User: The target is a putative pterin-4-alpha-carbinolamine dehydratase from the Patescibacteria group.

Target sequence: MKIHLTDKKCVACEGGIPPLTPDEIAVFQPQVSEWIVSKDGLSISRELTFKDFKEAVSFLNEVANVAEEEGHHPDINLHAFRKVSITLSTHAISGLSENDFIVAAKIDQLV

Starting antibody Fv, numbered sequentially along each chain: VH: QVQLQQSGAELARPGASVKLSCKASGYSYSNNTIQWLKQRPGQGLEWIGAINANTGLTKFTQKFKDKATLTADKSSTTAYMQLSSLASEDSAVYYCARTDYKNNAFEYWGQGTTLTVSS VL: QAVVTQESALTTSPGETVTLTCRSSTGADIGDYSVNWVQEKPDHLFTGLIGGTSKRVPGVPARFSGSLIGDKAALIITGAQTEDEAIYFCALRYNSVWVFGGGTKLTVL

In silico complex, binder last:
């Protein structure tokens, strides 16, 4: 039975398994439609713009809570004082795993 | 324990605006998204939109994006919904509710604010 | 936007198990949504029961459970009690937008 990404929990991802294929990525993409898959298919990212620096930092603290709860952490870039770029990938497999999509979907609940 | 206290009943004329409030107490601010809902007499619940009180980000249904404006004041832990260009179909009870990402539930509800729009 | 469909009314008896259902009219897989269940008792008393499709809100009696069954979401009340007489709403979330069903009036006789 398919269940929504936000209803799932991240599980440890050990090396030696292949990253998600383009077909597998396409299954998840509709649930995280604001996220852009990189050209090489190895990461997903989303950009957000906030009113000011404090609201951007507040958002990042909420992202940190999601990441710590799931045990899976994005790369975060705060630039131009109010612009945030969030990038998810799974280092252990040098590509995308389901965990990247679970965390992306949970981050979207913060928006 | 989080509690949500909504502002009192409102009586308004067509064409006016009204601003409803939802004050949170008993707080955890780690994840504070306030949802707004409408219930007309004899009708079910209709989701209007939400605001993340920490970041100011908002989301609306298409139906309400030009009707409702959501704001929040972090220092007073109060969220606001302004309804504009009031008409008789805006007469309803309006609820705020809180969700967070951990349980994805409408866990805490305000008591509702009754809005009556009459000529 | 999806239309969420629930039974308009159901009747059960104390001690019986009753299942309330919820589905999307768009033909989308119910697993594409995160499901919430909310109880409304008289005088507009709203209580969250289930979030994340199957997670019981703390303090909600164990007789309430949520699951997906076939193409529907289900709220199951195992051993219904007279105080369970209420209106039950499901809400489906997709891309941070919620759509509520019309509610099921449960009568416990």
């Amino acid at each position: 039975m398919k269940i929504h990404l936000t209803d799932k929990k991240c599980v440890a991802c050990e090396g030696g398994i292949p990253p998600l294929t383009p077909d597998e990525i396409a299954v998840f993409q509709p649930q995280v439609s604001e996220w852009i898959v990189s050209k090489d298919g190895l990461s997903i990212s989303r950009e957000l713009t906030f009113k000011d620096f404090k609201e951007a930092v507040s958002f990042l603290n909420e992202v940190a809570n999601v990441a710590e709860e799931e045990g899976h952490h994005p790369d975060i870039n705060l630039h131009a004082f109010r612009k945030v770029s969030i990038t998810l990938s799974t280092h252990a497999i040098s590509g995308l795993s389901e965990n990247d999509f679970i965390v992306a979907a949970k981050i979207d609940q913060l928006v | 324990q989080v509690q949500l206290q909504q502002s009192g009943a409102e009586l308004a004329r067509p064409g006016a605006s009204v601003k409803l409030s939802c004050k949170a107490s008993g707080y955890s601010y780690s994840n504070n998204t306030i949802q707004w809902l409408k219930q007309r007499p004899g009708q079910g619940l209709e989701w209007i939109g939400a605001i993340n009180a920490n970041t100011g980000l908002t989301k609306f249904t298409q139906k309400f994006k030009d009707k409702a404006t959501l704001t929040a004041d972090k220092s007073s832990t109060t969220a606001y919904m302004q309804l504009s260009s009031l008409a008789s179909e805006d007469s309803a009870v309006y609820y705020c509710a809180r969700t967070d990402y951990k349980n994805n539930a409408f866990e805490y509800w305000g008591q509702g604010t009754t809005l009556t729009v009459s000529s | 936007q999806a239309v969420v469909t629930q039974e308009s009314a159901l009747t059960t008896s104390p001690g019986e198990t009753v299942t309330l259902t919820c589905r999307s009219s768009t033909g989308a897989d119910i697993g594409d949504y995160s499901v919430n269940w909310v109880q409304e008792k008289p005088d507009h008393l709203f209580t969250g029961l289930i979030g994340g499709t199957s997670k019981r809100v703390p303090g909600v009696p164990a007789r309430f459970s949520g699951s997906l069954i076939g193409d529907k979401a289900a709220l199951i009340i195992t051993g219904a009690q007279t105080e369970d007489e209420a209106i039950y709403f499901c809400a489906l979330r997709y891309n941070s937008v919620w759509v509520f069903g019309g509610g099921t009036k449960l009568t416990v006789l």

Advisor: All structures and binding effects here are computed, not measured.

User: What happens with glutamine in place of VH Asn52, arginine in place of VL Gly52 and glutamine in place of VL Asn95?

Advisor: The design ranks far lower, with no reliable pose. In CDR-H2, Asn52 hydrogen-bonds to the target's Glu62 and Leu110 backbone, and a longer amide may not fit there. The VL positions only graze the target, but cannot be ruled out.

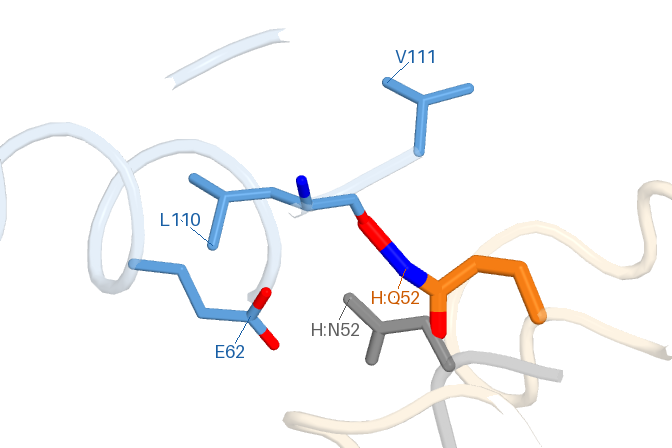
Glutamine in place of VH Asn52 near target Glu62, Leu110 and Val111, with the old side chain gray, the new orange and the target blue. Here and below, any dashes link polar atoms that lie close in one sampled model; the text goes by what most predictions agree on, which may be fewer bonds.

User: Next, valine in place of VL Asp32 and leucine in place of VL Ser96?

Advisor: That is a large predicted loss. Valine gives up the CDR-L1 salt bridge to target Lys2. In CDR-L3, leucine trades a hydrogen bond to the target's Asp108 backbone for packing against its Glu34 and Asp108, acidic neighbors that probably suit it poorly.

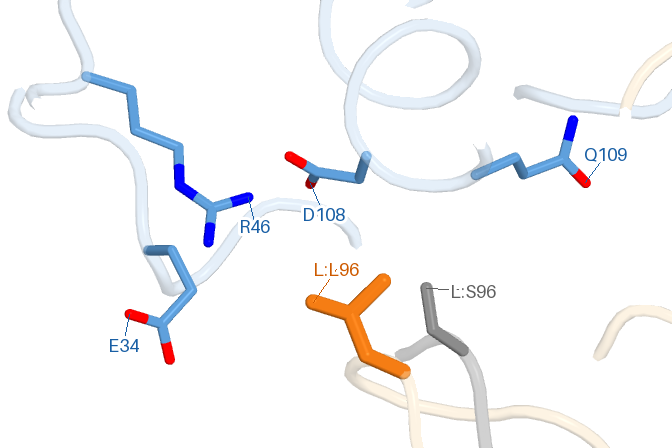
Leucine in place of VL Ser96, with target Glu34, Arg46, Asp108 and Gln109.

User: How about tyrosine in place of VH Asp100 and leucine in place of VL Ser34?

Advisor: This pair is expected to enhance affinity and becomes the template. Leu34 in CDR-L1 still packs against target His4, though serine's bond to Asp7 goes. Neither residue at VH 100 makes steady contact, but nearby VH Lys102 gains a salt bridge to target Glu69 as VH Tyr101 leaves target Asn65 and Val66. Either mutation could be responsible.

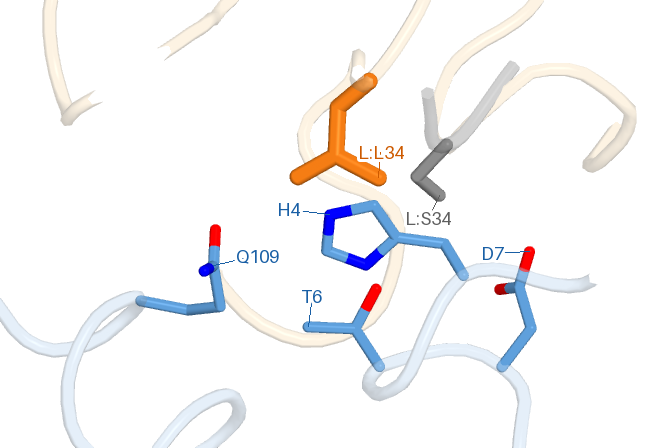
Leucine in place of VL Ser34, with target His4, Thr6, Asp7 and Gln109.

User: And asparagine in place of VH Leu57, with phenylalanine in place of VH Lys102?

Advisor: The predicted loss is large, and the pose uncertain. Leu57 in CDR-H2 rests on the target's Phe50, Phe59 and Val111, a hydrophobic patch unlikely to welcome an amide. Phenylalanine also cannot keep the salt bridge to target Glu69.

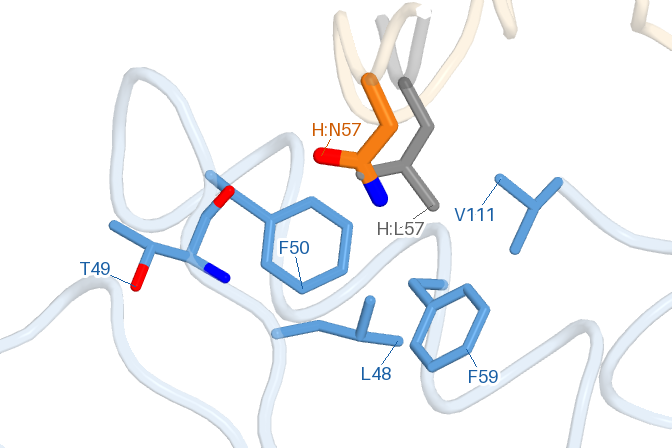
Asparagine in place of VH Leu57, overlaid on the template's pose, with target Leu48, Thr49, Phe50, Phe59 and Val111.

User: What about threonine in place of both VH Ser30 and VL Asp32?

Advisor: It ranks much lower. Ser30 in CDR-H1 only brushes target Glu62, so the likelier cause is Thr32, which packs on target Gln31 but loses aspartate's hydrogen bond to it and the salt bridge to Lys2.

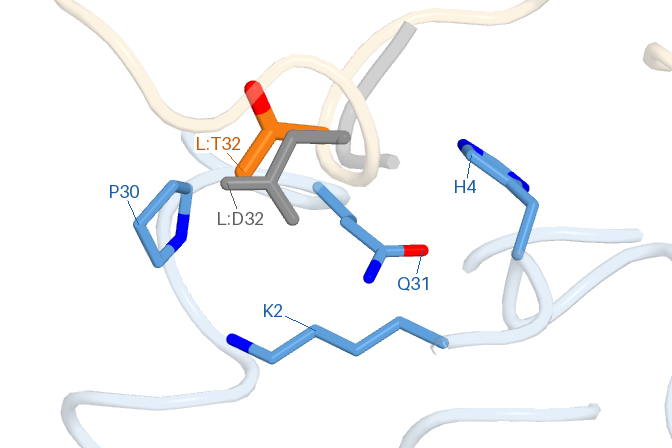
Threonine in place of VL Asp32, with target Lys2, His4, Pro30 and Gln31.

User: Suppose we put glycine in place of VH Asn54 and arginine in place of VL Gly52?

Advisor: Affinity is expected to fall. Arg52 in CDR-L2 adds hydrogen bonds to target Thr6 and a salt bridge to Asp7. However, Gly54 bonds to target Ser58 instead of Glu62, and VH Asn31 and Asn52 also release Glu62. That network may matter more than the new contacts.

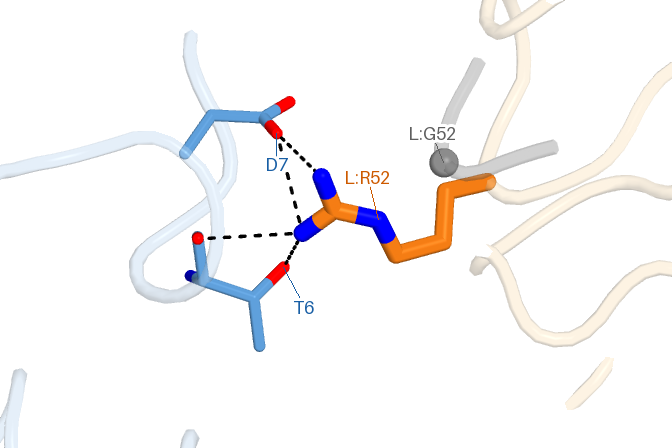
Arginine in place of VL Gly52, with target Thr6 and Asp7.

User: What do serine in place of VH Tyr101 and aspartate in place of VL Gly52 do?

Advisor: They give a large predicted loss, with no dependable pose. In the template, Tyr101 of CDR-H3 bonds to target Glu69 and packs on Gln109 and Leu110, a span serine probably cannot cover. Asp52 may also repel target Asp7.

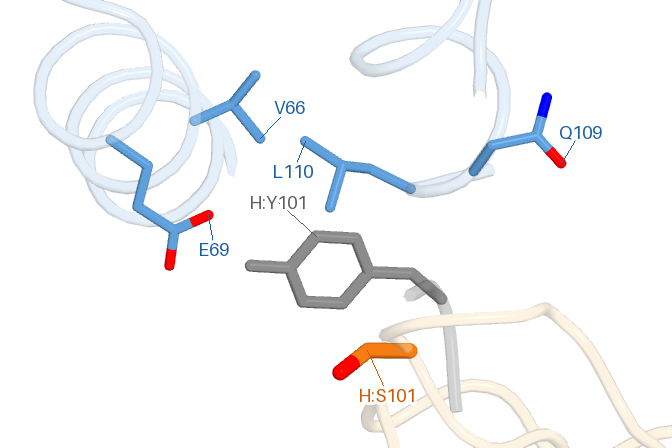
Serine in place of VH Tyr101, overlaid on the template's pose, with target Val66, Glu69, Gln109 and Leu110.

User: Now isoleucine in place of VH Asn31, leucine in place of VH Thr33 and phenylalanine in place of VL Tyr33?

Advisor: These rank higher and are carried forward. In CDR-H1, Ile31 packs on target Glu62 without the former hydrogen bond, and Leu33 just reaches Gln109 and Leu110. VL Phe33 skims target His4 as tyrosine did. VH Thr55 and Leu57 gain contact with target Phe50 and Leu48 respectively, so better hydrophobic packing may explain the result.

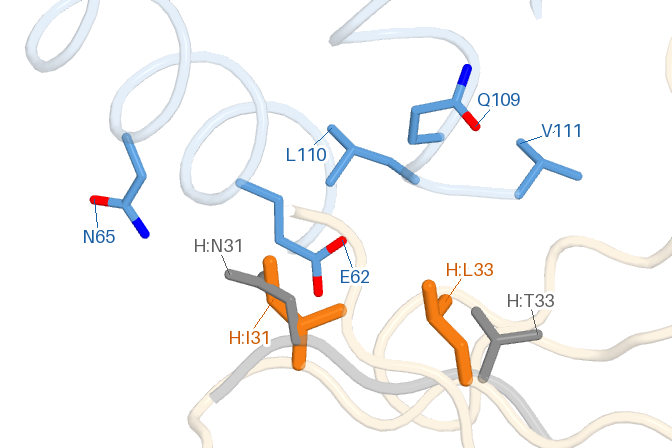
Isoleucine in place of VH Asn31 and leucine in place of VH Thr33, with target Glu62, Asn65, Gln109, Leu110 and Val111.

User: Then leucine in place of VH Ile31 and tyrosine in place of VL Asp32?

Advisor: The result is a predicted loss. Leu31 adds a backbone bond to target Glu62 and packing on Asn65, but Tyr32 settles against target Pro30, abandoning Lys2 and Gln31. The packing VH Thr55 and Leu57 just gained also disappears.

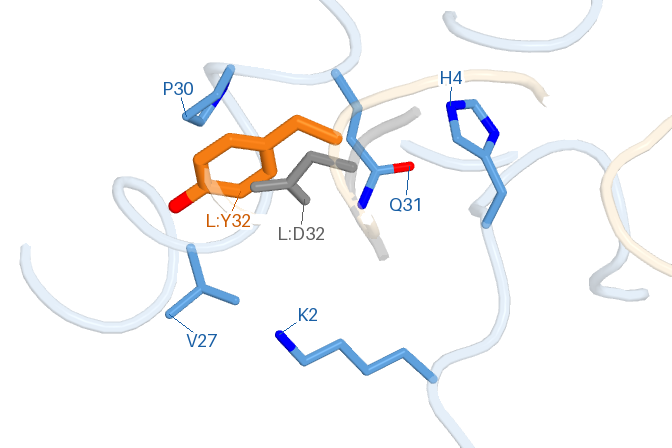
Tyrosine in place of VL Asp32, with target Lys2, His4, Val27, Pro30 and Gln31.

User: And serine in place of VL Thr53, with asparagine in place of VL Arg93?

Advisor: The ranking is essentially unchanged, and the template stays. Ser53 in CDR-L2 gains a hydrogen bond to target Asp7, while Asn93 in CDR-L3 loses arginine's bond to target Gln109. The effects may cancel, or both may be small.

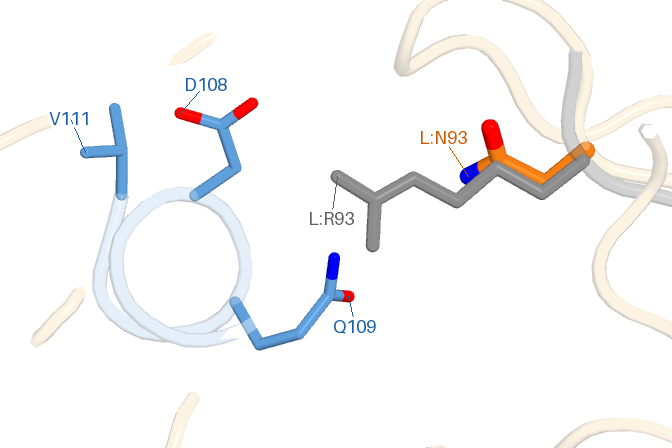
Asparagine in place of VL Arg93, with target Asp108, Gln109 and Val111.

User: How do glycine in place of VH Leu57 and threonine in place of VL Gly31 fare?

Advisor: They rank far lower, and no pose is convincing. Glycine leaves no side chain to cover the target's hydrophobic patch, a plausible cause. Gly31 in CDR-L1 makes only faint contact, though threonine could strain that loop.

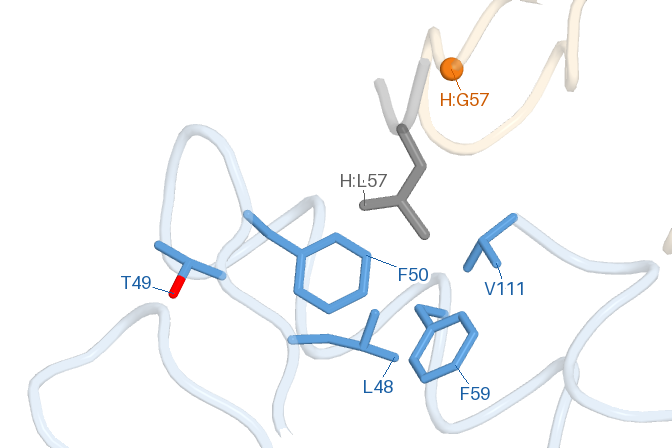
Glycine in place of VH Leu57, with target Leu48, Thr49, Phe50, Phe59 and Val111.

User: What of alanine in place of VL Val35 and arginine in place of VL Trp98?

Advisor: This step is a predicted gain and gives the new template. Neither position, in CDR-L1 and CDR-L3, steadily touches the target before or after, so direct contacts don't explain it. VL Arg93 gains bonds to the target backbone at Asp108 and Val111, perhaps through a loop shift.

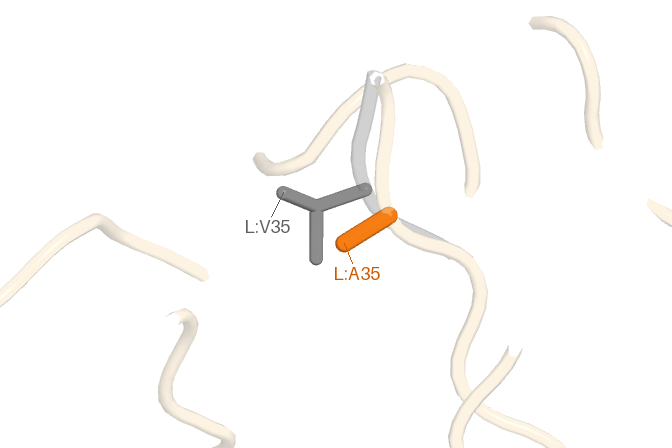
Alanine in place of VL Val35, with no target residue near enough to draw.

User: Next, tyrosine in place of VL Leu34 and serine in place of VL Tyr94?

Advisor: They are expected to reduce affinity. Tyr34 keeps target His4 and bonds to Thr6, while Ser94 loses a light touch on target Pro30. VL Asp32 lets go of target Gln31, so the larger ring may be displacing CDR-L1.

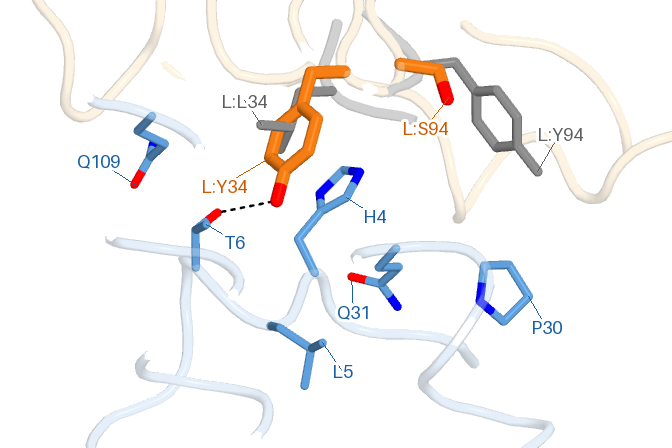
Tyrosine in place of VL Leu34 and serine in place of VL Tyr94, with target His4, Leu5, Thr6, Pro30, Gln31 and Gln109.

User: And methionine in place of VH Thr55, with phenylalanine in place of VH Thr58?

Advisor: This variant ranks lower. Met55 keeps target Phe59 but packs on Glu62 instead of Ser58, and Phe58 loses a slight contact with target Val111. VH Asn52 and Asn54 both lose their bonds to Glu62, suggesting that the added bulk disturbs CDR-H2.

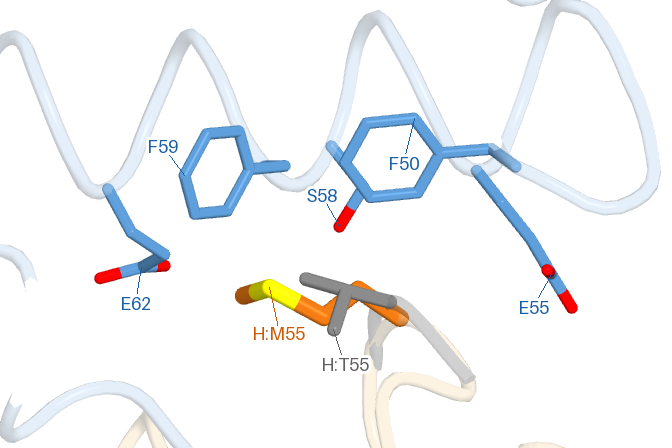
Methionine in place of VH Thr55, with target Phe50, Glu55, Ser58, Phe59 and Glu62.

User: What about lysine in place of VH Ser30 and serine in place of VL Leu34?

Advisor: A loss is predicted. Lys30 hardly reaches target Glu62. Ser34 keeps target His4 and restores the bond to Asp7, but VH Tyr101 stops packing on target Gln109. This hints that leucine suits VL 34 better, though lysine may share the blame.

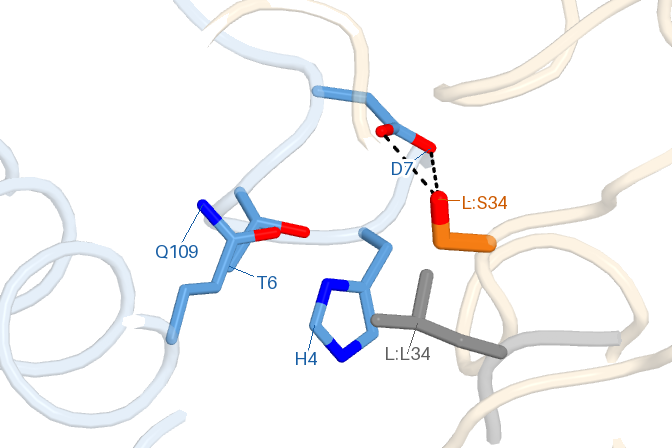
Serine in place of VL Leu34, with target His4, Thr6, Asp7 and Gln109.

User: How about lysine in place of VL Asp32 and tyrosine in place of VL Arg93?

Advisor: Expected affinity drops sharply. Lys32 loses the salt bridge and brings a positive charge to the region of target Lys2. Tyr93 still bonds to target Gln109, but not to the backbone of Asp108 or Val111.

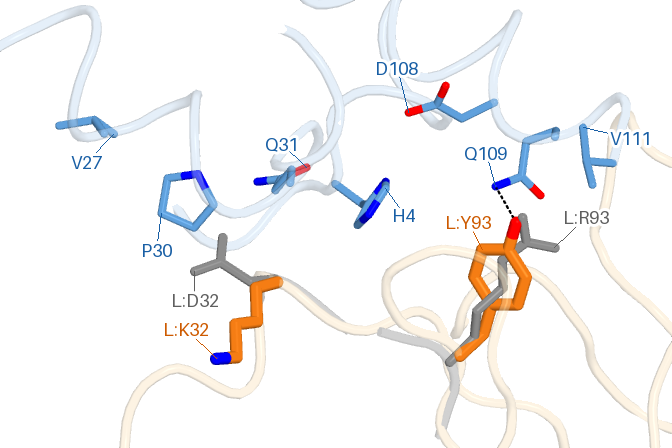
Lysine in place of VL Asp32 and tyrosine in place of VL Arg93, with target His4, Val27, Pro30, Gln31, Asp108, Gln109 and Val111.

User: And asparagine in place of VH Ile31, with tryptophan in place of VH Asn52?

Advisor: The pair ranks far lower and has no reliable pose. Earlier templates accommodate Asn31, so suspicion falls on tryptophan, probably too bulky for the spot where Asn52 links target Glu62 and Leu110.

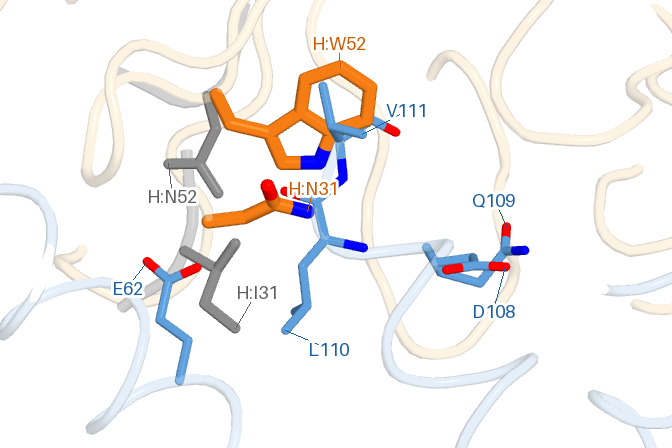
Tryptophan in place of VH Asn52 and asparagine in place of VH Ile31, overlaid on the template's pose, with target Glu62, Asp108, Gln109, Leu110 and Val111.

User: Which design is best overall, and what does this target want?

Advisor: The template with VH Ile31, Leu33 and Tyr100 and VL Phe33, Leu34, Ala35 and Arg98 ranks far higher than the start, with a confidently predicted interface.

Its sequence: VH: QVQLQQSGAELARPGASVKLSCKASGYSYSINLIQWLKQRPGQGLEWIGAINANTGLTKFTQKFKDKATLTADKSSTTAYMQLSSLASEDSAVYYCARTYYKNNAFEYWGQGTTLTVSS VL: QAVVTQESALTTSPGETVTLTCRSSTGADIGDFLANWVQEKPDHLFTGLIGGTSKRVPGVPARFSGSLIGDKAALIITGAQTEDEAIYFCALRYNSVRVFGGGTKLTVL

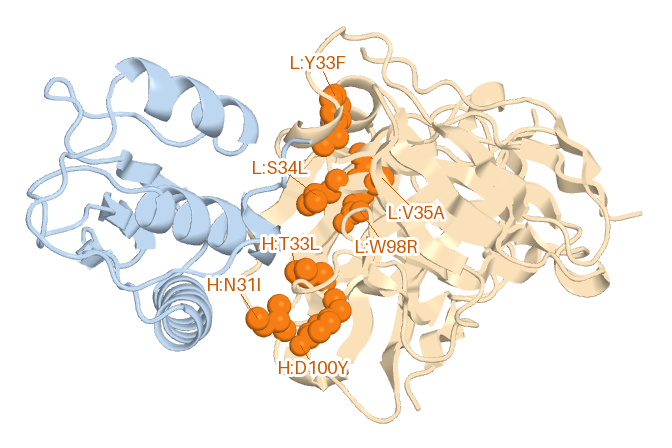
The final complex, with the target pale blue, the binder pale orange and side chains that differ from the start as orange spheres.

Mutations always come in groups here, so each position's role is an inference. In VH, the predictions favor compact amides at 52 and 54 for the target's Glu62, a small threonine at 55, and leucine at 57 on the target's Leu48, Phe50, Phe59 and Val111. They also favor an aromatic at VH 101 against target Gln109 and Leu110, and a positive charge at VH 102 for Glu69.

In VL, they favor aspartate at 32 for target Lys2 and Gln31, and leucine at 34 against His4. VL Arg93 bonds to the target's C-terminal end, though it appears less essential.

They disfavor enlarging VH 52 or 55, removing the hydrophobic side chain at VH 57, and neutralizing or reversing the charge at VL 32. New polar contacts elsewhere are not predicted to make up for losing the bonds to the target's Glu62 or Lys2.